The target is a bacterial Ada DNA repair metal-binding domain-containing protein.

Target sequence: MWKLLDAQGEPSLSREPGRLGGHRRSKVYGRLDCPAALLALSKGGYRQHRVFFIDEPTAISAGFRPCGRCMVAEYRQWNSENRKQETECSSYHH

Starting nanobody, numbered sequentially along the chain: EVQLVESGGGVVQPGRSLRLSCAASGFRLKHYATHWVRQAPGKGLEWIGNIYPGGELDYNPSLKSLVTISRDDSTNTLYLQMNSLRAEDTAIYYCARSGDGYPDDDLDGLAYWGKGTLVTVSS

Predicted structure:
């Protein structure tokens, strides 16, 4: 059994390994083979905070953002949407 | 654009307390790990601590009893409270943000830095 995070960010047991990795403390998700994540794992400190998700919608629902290095397109979209939301909130106060 | 602007530095007497502020713009503090780092005259960078998106804190063990990091998400401002200041606390104090990707545990991974604010503890 594999320990993943569900859409609420809670531990869940799965018969399949996650397709995405994440860092619990920074709330970043990304590819399992992300060079930055693999380097951090080799140093040892990252391992105790590494989490896994079955898919991207699950990671997003759990409050994680995409890695800006291994998921550049997804990060740009996330960043654009967050800036849009802030602007629209302010504009819609009327 | 990502900007970090420190303030609150100045000359203080030994034994006094000081609170530094870091105003962030171009991003929300709640989405990135942010750090305080200092550099004393003639020395290298010394990491003070950080706060993660969820509010978890890590501190340099040698400074843990003297400092407190906090964050106000409504004003998008990071704070460093320093107590019982000593002459060796004289330094330029910087706030810094992690890069866009996975976290990096050392200072080489901090992508955006403020200009710093000078704290002088006069003896």
């Amino acid at each position: 059994m594999w320990k993943l995070l569900d859409a609420q960010g809670e531990p869940s047991l799965s018969r399949e390994p996650g397709r995405l990795g994440g860092h619990r403390r920074s709330k970043v998700y990304g590819r399992l083979d992300c060079p930055a994540a693999l380097l951090a794992l080799s140093k040892g400190g990252y391992r105790q905070h590494r989490v896994f998700f079955i898919d991207e919608p699950t990671a997003i629902s759990a409050g994680f953002r995409p890695c800006g290095r291994c998921m550049v397109a997804e990060y740009r979209q996330w960043n654009s949407e967050n800036r849009k939301q802030e602007t629209e909130c302010s504009s819609y106060h009327h | 654009e990502v900007q970090l602007v420190e303030s609150g530095g100045g000359v203080v007497q030994p034994g006094r307390s000081l609170r530094l502020s870091c105003a962030a713009s171009g991003f929300r503090l709640k989405h990135y790990a942010t750090h305080w780092v200092r550099q004393a005259p003639g020395k290298g960078l010394e990491w003070i601590g950080n706060i993660y998106p969820g509010g978890e804190l890590d501190y340099n063990p040698s400074l843990k009893s003297l400092v407190t990091i906090s964050r106000d998400d409504s004003t998008n401002t990071l704070y460093l409270q320093m107590n019982s200041l000593r002459a060796e606390d004289t330094a330029i104090y910087y706030c810094a943000r992690s890069g866009d990707g996975y976290p990096d545990d050392d200072l080489d991974g901090l992508a955006y830095w403020g200009k710093g604010t000078l704290v002088t503890v006069s003896s």

Every structure and outcome here is a computed prediction, and none has been checked by experiment.

After the binder edit p.Tyr32Thr, does binding go down? Yes, it is predicted to go down. In CDR1, the binder's Tyr32 rests against target Arg65 and Trp78 and hydrogen-bonds to Tyr75. With threonine the nanobody cannot be placed confidently, perhaps because so short a side chain cannot replace the ring.

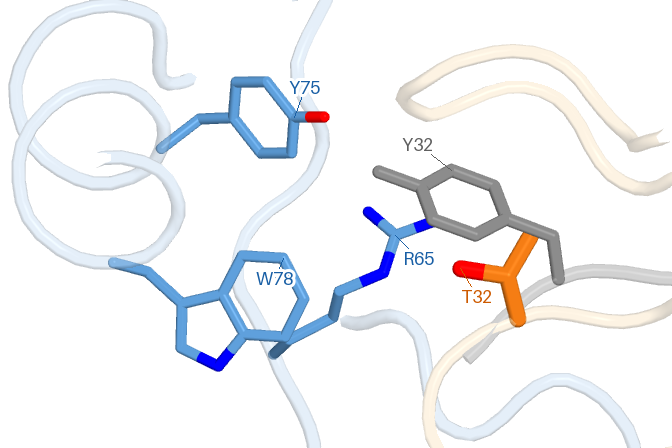
The p.Tyr32Thr edit, with the old side chain in gray, the new one in orange, and target Arg65, Tyr75 and Trp78 in blue. In every panel, a dashed line is a polar contact in that particular model; a bond that most other predictions lack is treated as absent in the text.

Should you prioritize p.Asp106Glu when choosing binders to make? There is no particular reason to, as predicted binding is about the same. Either acid at this CDR3 position forms a salt bridge with target Lys43. The starting design remains the incumbent, the best so far.

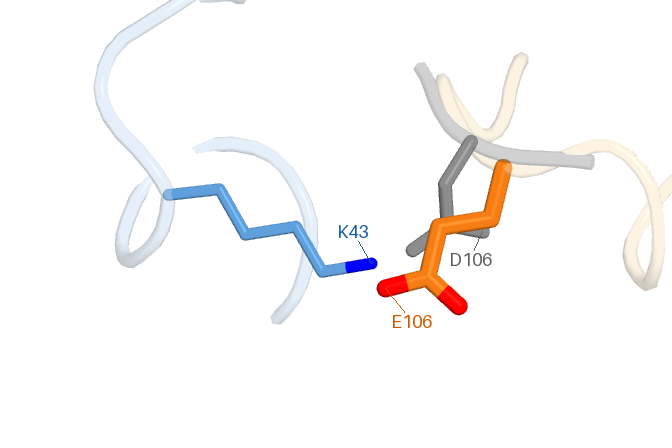
The p.Asp106Glu edit beside target Lys43.

What does p.Leu57Val do to binding? Nothing notable, in the prediction. The CDR2 leucine only grazes target Arg25 and valine makes no lasting contact, so little seems to be at stake. Leucine stays.

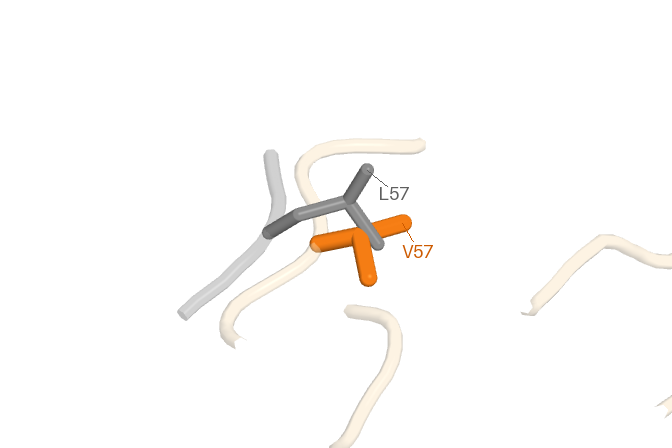
The p.Leu57Val edit, with no target residue near enough to draw.

Imagine the incumbent with only p.Asp58Lys changed: how would its affinity compare? It is predicted to be lower. The binder's Asp58, in CDR2, forms a salt bridge with target Arg25, while the lysine version finds no reliable binding position. Placing a positive charge near arginine is the likely problem.

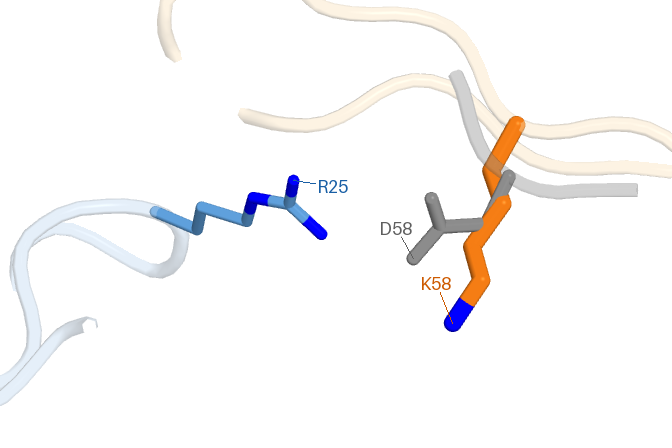
The p.Asp58Lys edit beside target Arg25.

Would p.Tyr32Ser count as affinity maturation? No, it erodes predicted affinity badly. Serine removes the ring that lies against target Arg65 and Trp78, and the modelled complex becomes uncertain. As with threonine, a hydroxyl alone appears insufficient.

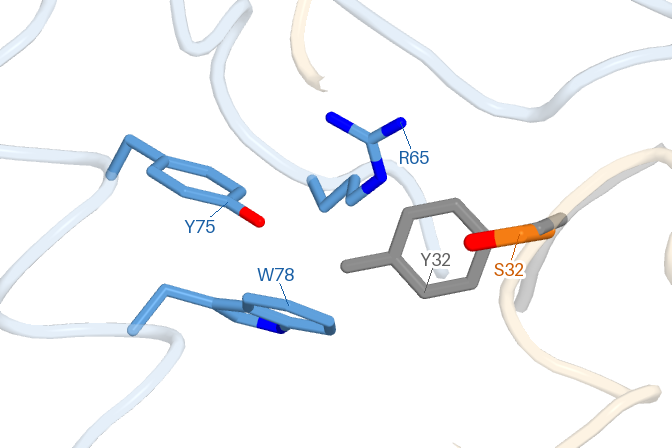
The p.Tyr32Ser edit with target Arg65, Tyr75 and Trp78.

So if you introduce p.His31Phe, does binding drop? No, predicted binding goes up, making this the new incumbent. In CDR1, Phe31 keeps the backbone hydrogen bond to target Arg65 and the contact with Trp78, and also reaches Asn82. A larger, more hydrophobic ring plausibly suits the tryptophan surface.

Elsewhere, binder Arg28 trades its salt bridge with target Glu86 for contact with Arg83. Binder Tyr102 picks up target Tyr29, while binder Pro103 loses target Tyr46.

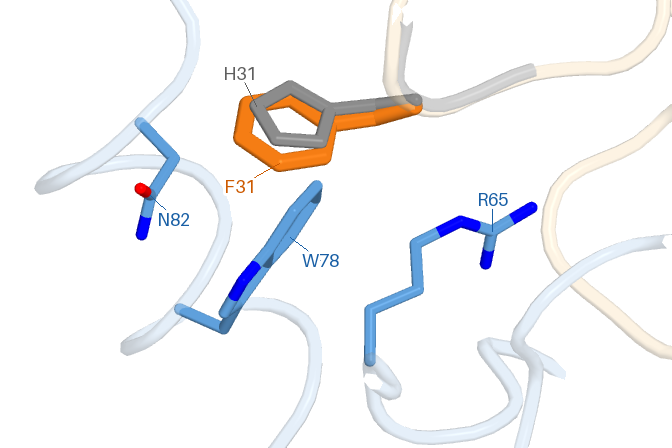
The p.His31Phe edit with target Arg65, Trp78 and Asn82.

After p.Tyr32Phe/p.Tyr102Pro/p.Asp104Glu, does binding go down? No, it is predicted to rise instead, and all three edits carry forward. Binder Phe32 gives up the hydrogen bond to target Tyr75 but nestles against Arg65, Tyr75 and Trp78.

In CDR3, Tyr102 touches a broad target patch including Val28, Cys34 and Cys67, and hydrogen-bonds to Arg50 and the backbone of Gly21 and Gly30. Proline settles for a smaller patch of Ala36, Ala37 and Tyr46. Where binder Asp104 only brushes target Lys43, the longer Glu104 forms a salt bridge with Arg69. Binder Pro103 also regains target Tyr46. This round cannot tell us which edit deserves the credit.

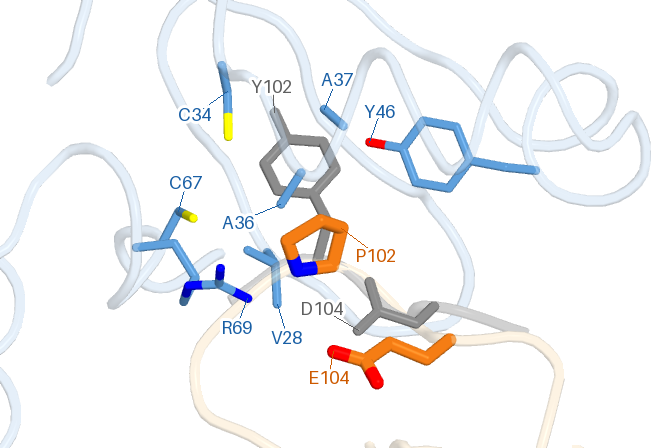
The p.Tyr102Pro/p.Asp104Glu edits with target Val28, Cys34, Ala36, Ala37, Tyr46, Cys67 and Arg69.

Should p.Gly101Asp be a priority? No, predicted binding falls steeply. The CDR3 glycine sits lightly against target Val28, Arg65, Cys67, Gly68 and Arg69. Aspartate adds a salt bridge to Arg69 and contact with Ala36, but binder Asp100 and Pro103 lose their packing against target Gly68 and Tyr46, respectively. A backbone hydrogen bond from binder Ser74 to target Gln85 also goes. Fitting in a side chain may displace the loop.

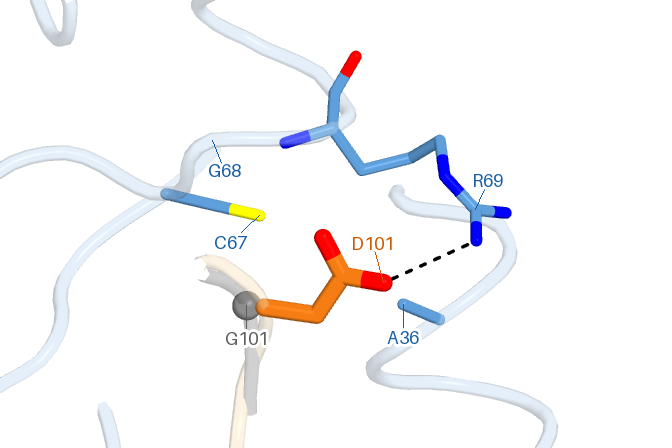
The p.Gly101Asp edit with target Ala36, Cys67, Gly68 and Arg69.

What does p.Gly26Tyr/p.Phe32Arg/p.Asp100Glu do to binding? It greatly weakens predicted binding, leaving no trustworthy arrangement of the complex. In the incumbent, CDR1's Gly26 hardly meets target Arg83, but binder Phe32 covers the target's aromatic patch, and CDR3's Asp100 hydrogen-bonds to target Arg65, Gly68 and Tyr75. Disturbing those last two positions could be costly, though the effects cannot be separated.

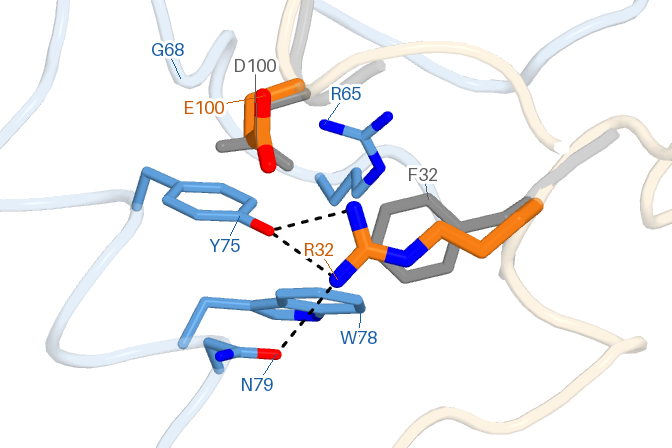
The p.Phe32Arg/p.Asp100Glu edits with target Arg65, Gly68, Tyr75, Trp78 and Asn79.

Picture a binder that differs from the incumbent only by p.Pro53Gln: how would its affinity compare? It is predicted to be much lower. Pro53, in CDR2, fits against target Ser26 and Lys27, and the glutamine version does not dock convincingly. Proline's compact, rigid ring may hold this loop in shape.

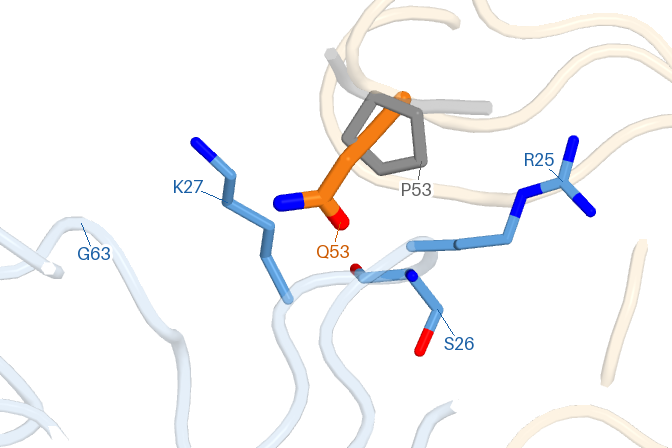
The p.Pro53Gln edit with target Arg25, Ser26, Lys27 and Gly63.

Would p.Ala33Asp count as affinity maturation? Yes, predicted affinity improves, and the edit joins the incumbent. Alanine at this CDR1 position has no consistent contact, whereas aspartate touches target Ser26 and hydrogen-bonds to it. A short polar side chain seems to recruit an idle position, and its negative charge may suit this basic stretch of the target.

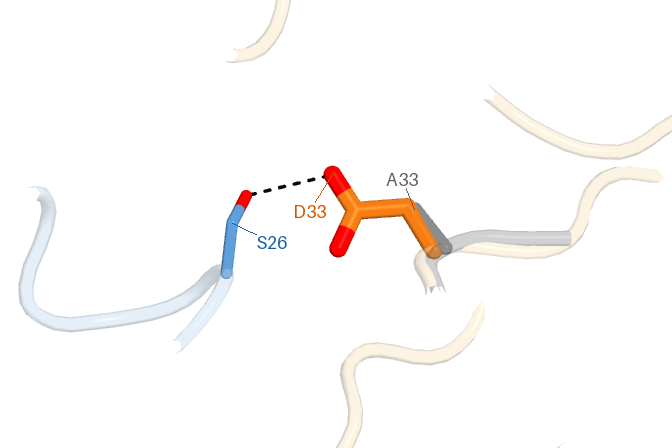
The p.Ala33Asp edit beside target Ser26.

If you introduce p.Phe31Tyr/p.Gly99Lys/p.Pro103Asn, does binding drop? Yes, it is predicted to drop sharply. Binder Tyr31 keeps phenylalanine's contacts and adds a hydrogen bond to target Asn82, and binder Pro102 gains target Cys67. However, replacing CDR3's Gly99, which skims target Arg65, puts a positive lysine near target Arg69. Binder Asn103 also loses proline's contacts with target His23, Ser26 and Tyr46. Repulsion and lost packing are plausible causes, but neither is tested alone.

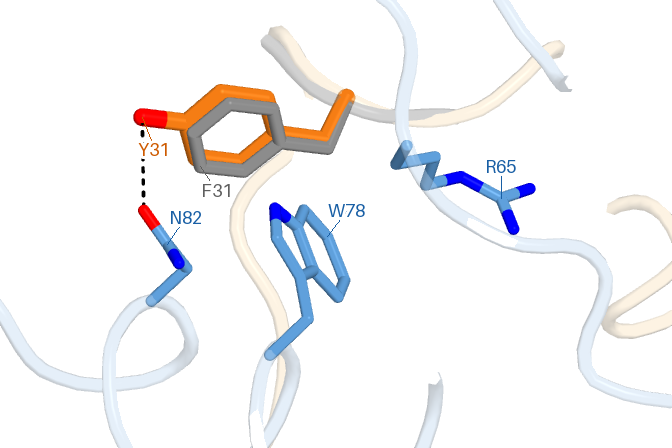
The p.Phe31Tyr edit with target Arg65, Trp78 and Asn82.

After p.Tyr52Arg, does binding go down? Yes, a long way, according to the prediction. CDR2's Tyr52 lies against target Arg25. Arginine keeps that contact and adds a hydrogen bond to target Ser26, but bringing like charges together probably outweighs the gain.

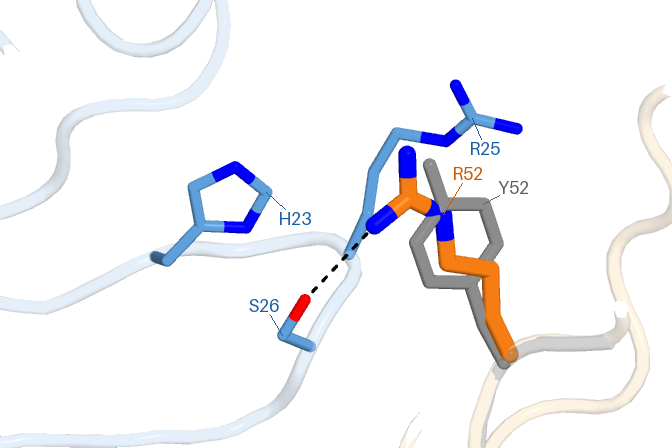
The p.Tyr52Arg edit with target His23, Arg25 and Ser26.

Should you prioritize p.Phe31Asn? No, predicted binding falls. Asparagine retains the backbone hydrogen bond to target Arg65 and contact with Trp78, but no longer reaches Asn82. Binder Arg28 also slips off target Arg83 and Lys84. This supports the idea that position 31 benefits from a large ring.

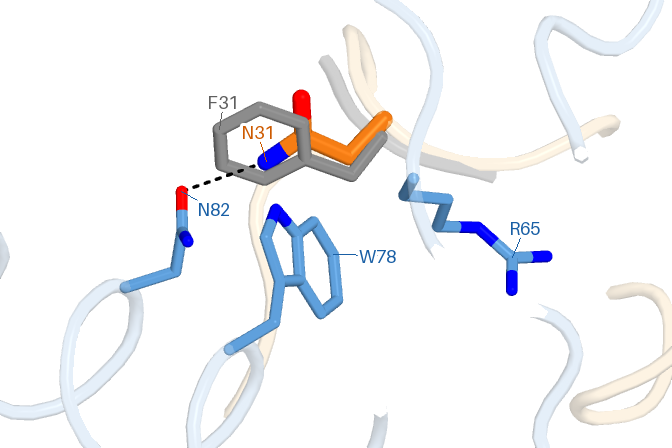
The p.Phe31Asn edit with target Arg65, Trp78 and Asn82.

What does p.Pro53Asn do to binding? It weakens modelled binding severely. Asparagine hydrogen-bonds to the backbone of target Ser26, binder Gly54 gains a backbone hydrogen bond with target Arg25, and binder Glu104 pairs with target Lys43. Yet proline's contact with target Lys27 disappears, as does the salt bridge from binder Asp58 to target Arg25. The new bonds apparently cannot make up for the fit proline provides.

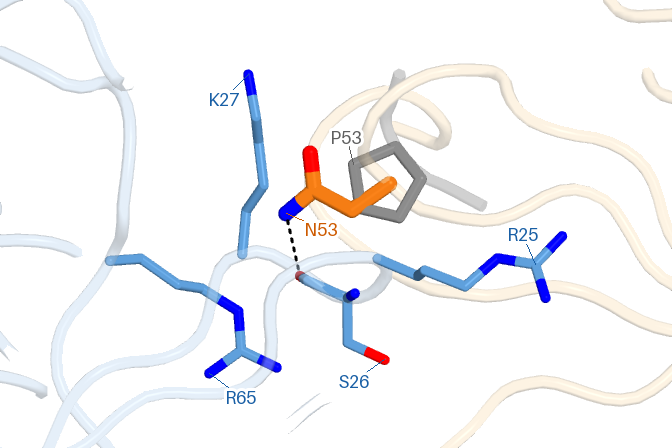
The p.Pro53Asn edit with target Arg25, Ser26, Lys27 and Arg65.

Imagine the incumbent carrying p.Arg97Thr/p.Asp100Glu/p.Pro102Ser: how would its affinity compare? It is predicted to be far lower, with a structure too uncertain to read. Before these CDR3 edits, Arg97 only grazes target Tyr75, while binder Asp100 hydrogen-bonds to it and binder Pro102 rests on target Ala36, Ala37 and Tyr46. A longer acid or a looser loop might spoil the fit, but no single edit can be blamed.

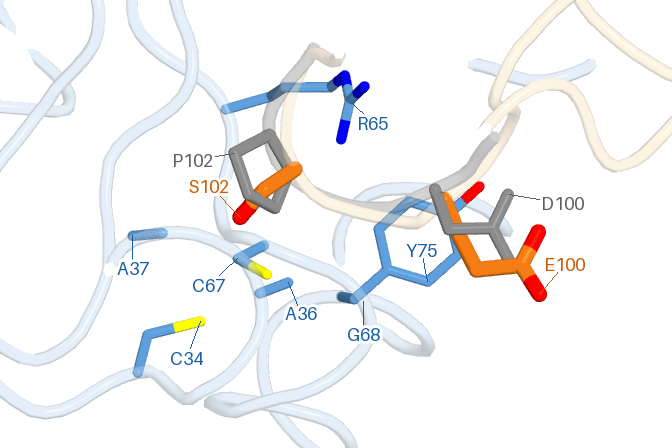
The p.Asp100Glu/p.Pro102Ser edits with target Cys34, Ala36, Ala37, Arg65, Cys67, Gly68 and Tyr75.

Would p.Arg28Gln/p.Phe31Ile/p.Asp33Lys mature affinity? No, it erodes computed affinity heavily, and no dependable complex emerges. All three CDR1 residues have jobs in the incumbent: Arg28 lies along target Asn82 to Lys84 and is again paired with Glu86, Phe31 covers target Trp78, and Asp33 bonds to target Ser26. Lysine beside a basic target loop looks unfavorable, but any of the edits could contribute.

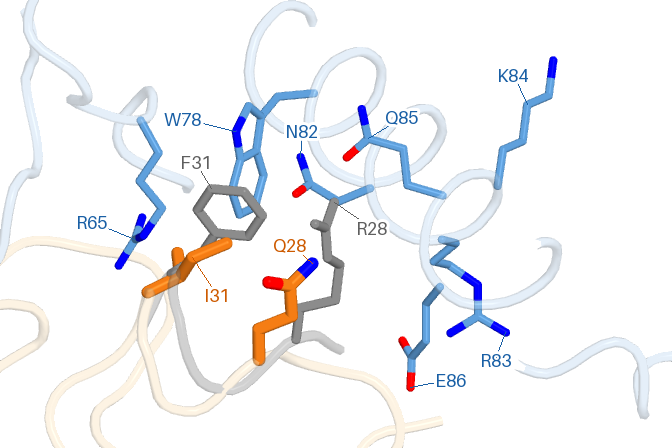
The p.Arg28Gln/p.Phe31Ile edits with target Arg65, Trp78 and Asn82 through Glu86.

So if you introduce p.Gly101Met, does binding drop? Yes, predicted binding drops steeply. Where glycine makes only glancing contact, methionine presses against target Val28, Ala36, Ala37, Tyr46 and Cys67, while binder Pro102 loses both alanines. Like aspartate here, it seems to gain contacts at the expense of the surrounding loop.

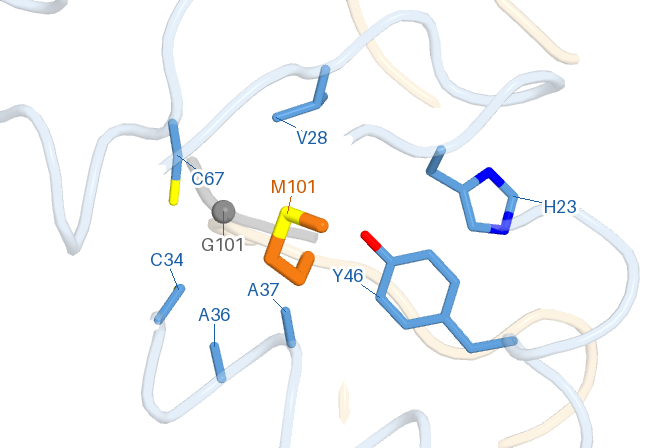
The p.Gly101Met edit with target His23, Val28, Cys34, Ala36, Ala37, Tyr46 and Cys67.

After p.Asp100Tyr, does binding go down? Yes, the predicted loss is large. Tyrosine preserves the backbone hydrogen bonds to target Arg65 and Gly68 and still touches Tyr75, but no longer hydrogen-bonds to it. New contacts from binder Lys30 to target Glu86 and binder Glu104 to target Lys43 do not compensate. Aspartate's size, charge or bond to Tyr75 probably matters.

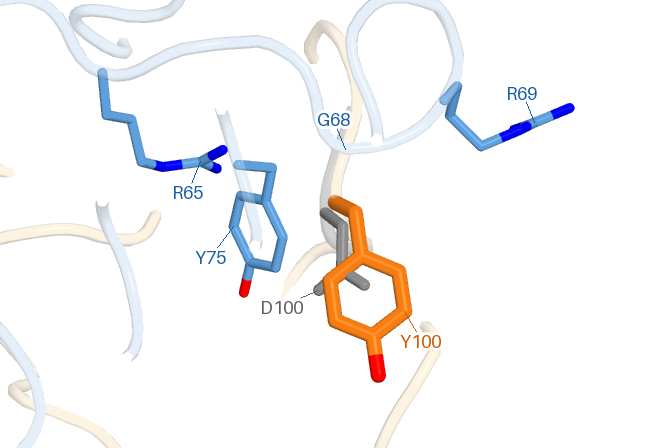
The p.Asp100Tyr edit with target Arg65, Gly68, Arg69 and Tyr75.

The best design overall carries p.His31Phe/p.Tyr32Phe/p.Ala33Asp/p.Tyr102Pro/p.Asp104Glu. It is predicted to bind far better than the starting nanobody, with moderate confidence in the modelled interface.

Final sequence: EVQLVESGGGVVQPGRSLRLSCAASGFRLKFFDTHWVRQAPGKGLEWIGNIYPGGELDYNPSLKSLVTISRDDSTNTLYLQMNSLRAEDTAIYYCARSGDGPPEDDLDGLAYWGKGTLVTVSS

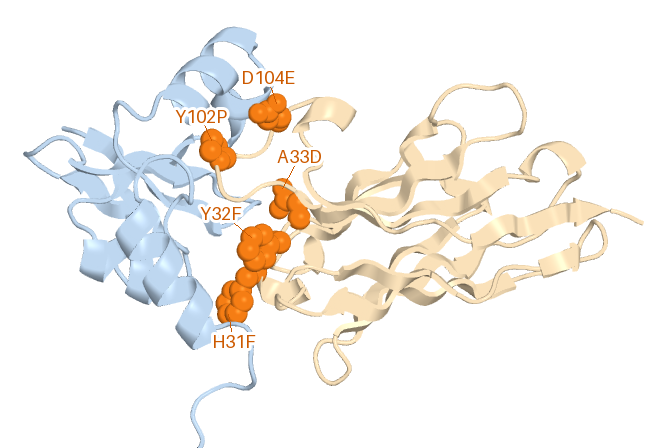
The whole final complex, with the target in pale blue, the binder in pale orange, and side chains that differ from the start as orange spheres.

So what does this target want from a binder? In CDR1, the predictions favor aromatic rings at positions 31 and 32, set against target Arg65, Tyr75, Trp78 and Asn82. Phenylalanine serves at both, while the small polar replacements do worse. Binder Arg28 extends the interface to target Glu86, though its contribution is never isolated.

Around the target's basic loop, Arg24 to Lys27, the favored binder offers acids at 33, 56 and 58, tyrosine at 52 and proline at 53. In CDR3, the predictions favor aspartate at 100 for target Tyr75 and glycine at 101. Prolines at 102 and 103 cover the surface around target Tyr46, although the evidence for them, and for binder Glu104, comes only from combined edits. Conservative edits at 57 and 106 make little difference.

The predictions argue against positive charges near target Arg25, and possibly Arg69, and against replacing binder Pro53, Asp100 or Gly101. Be wary, too, of adding a contact that dislodges a neighbor's: at binder positions 53 and 101, that trade comes with much weaker predicted binding.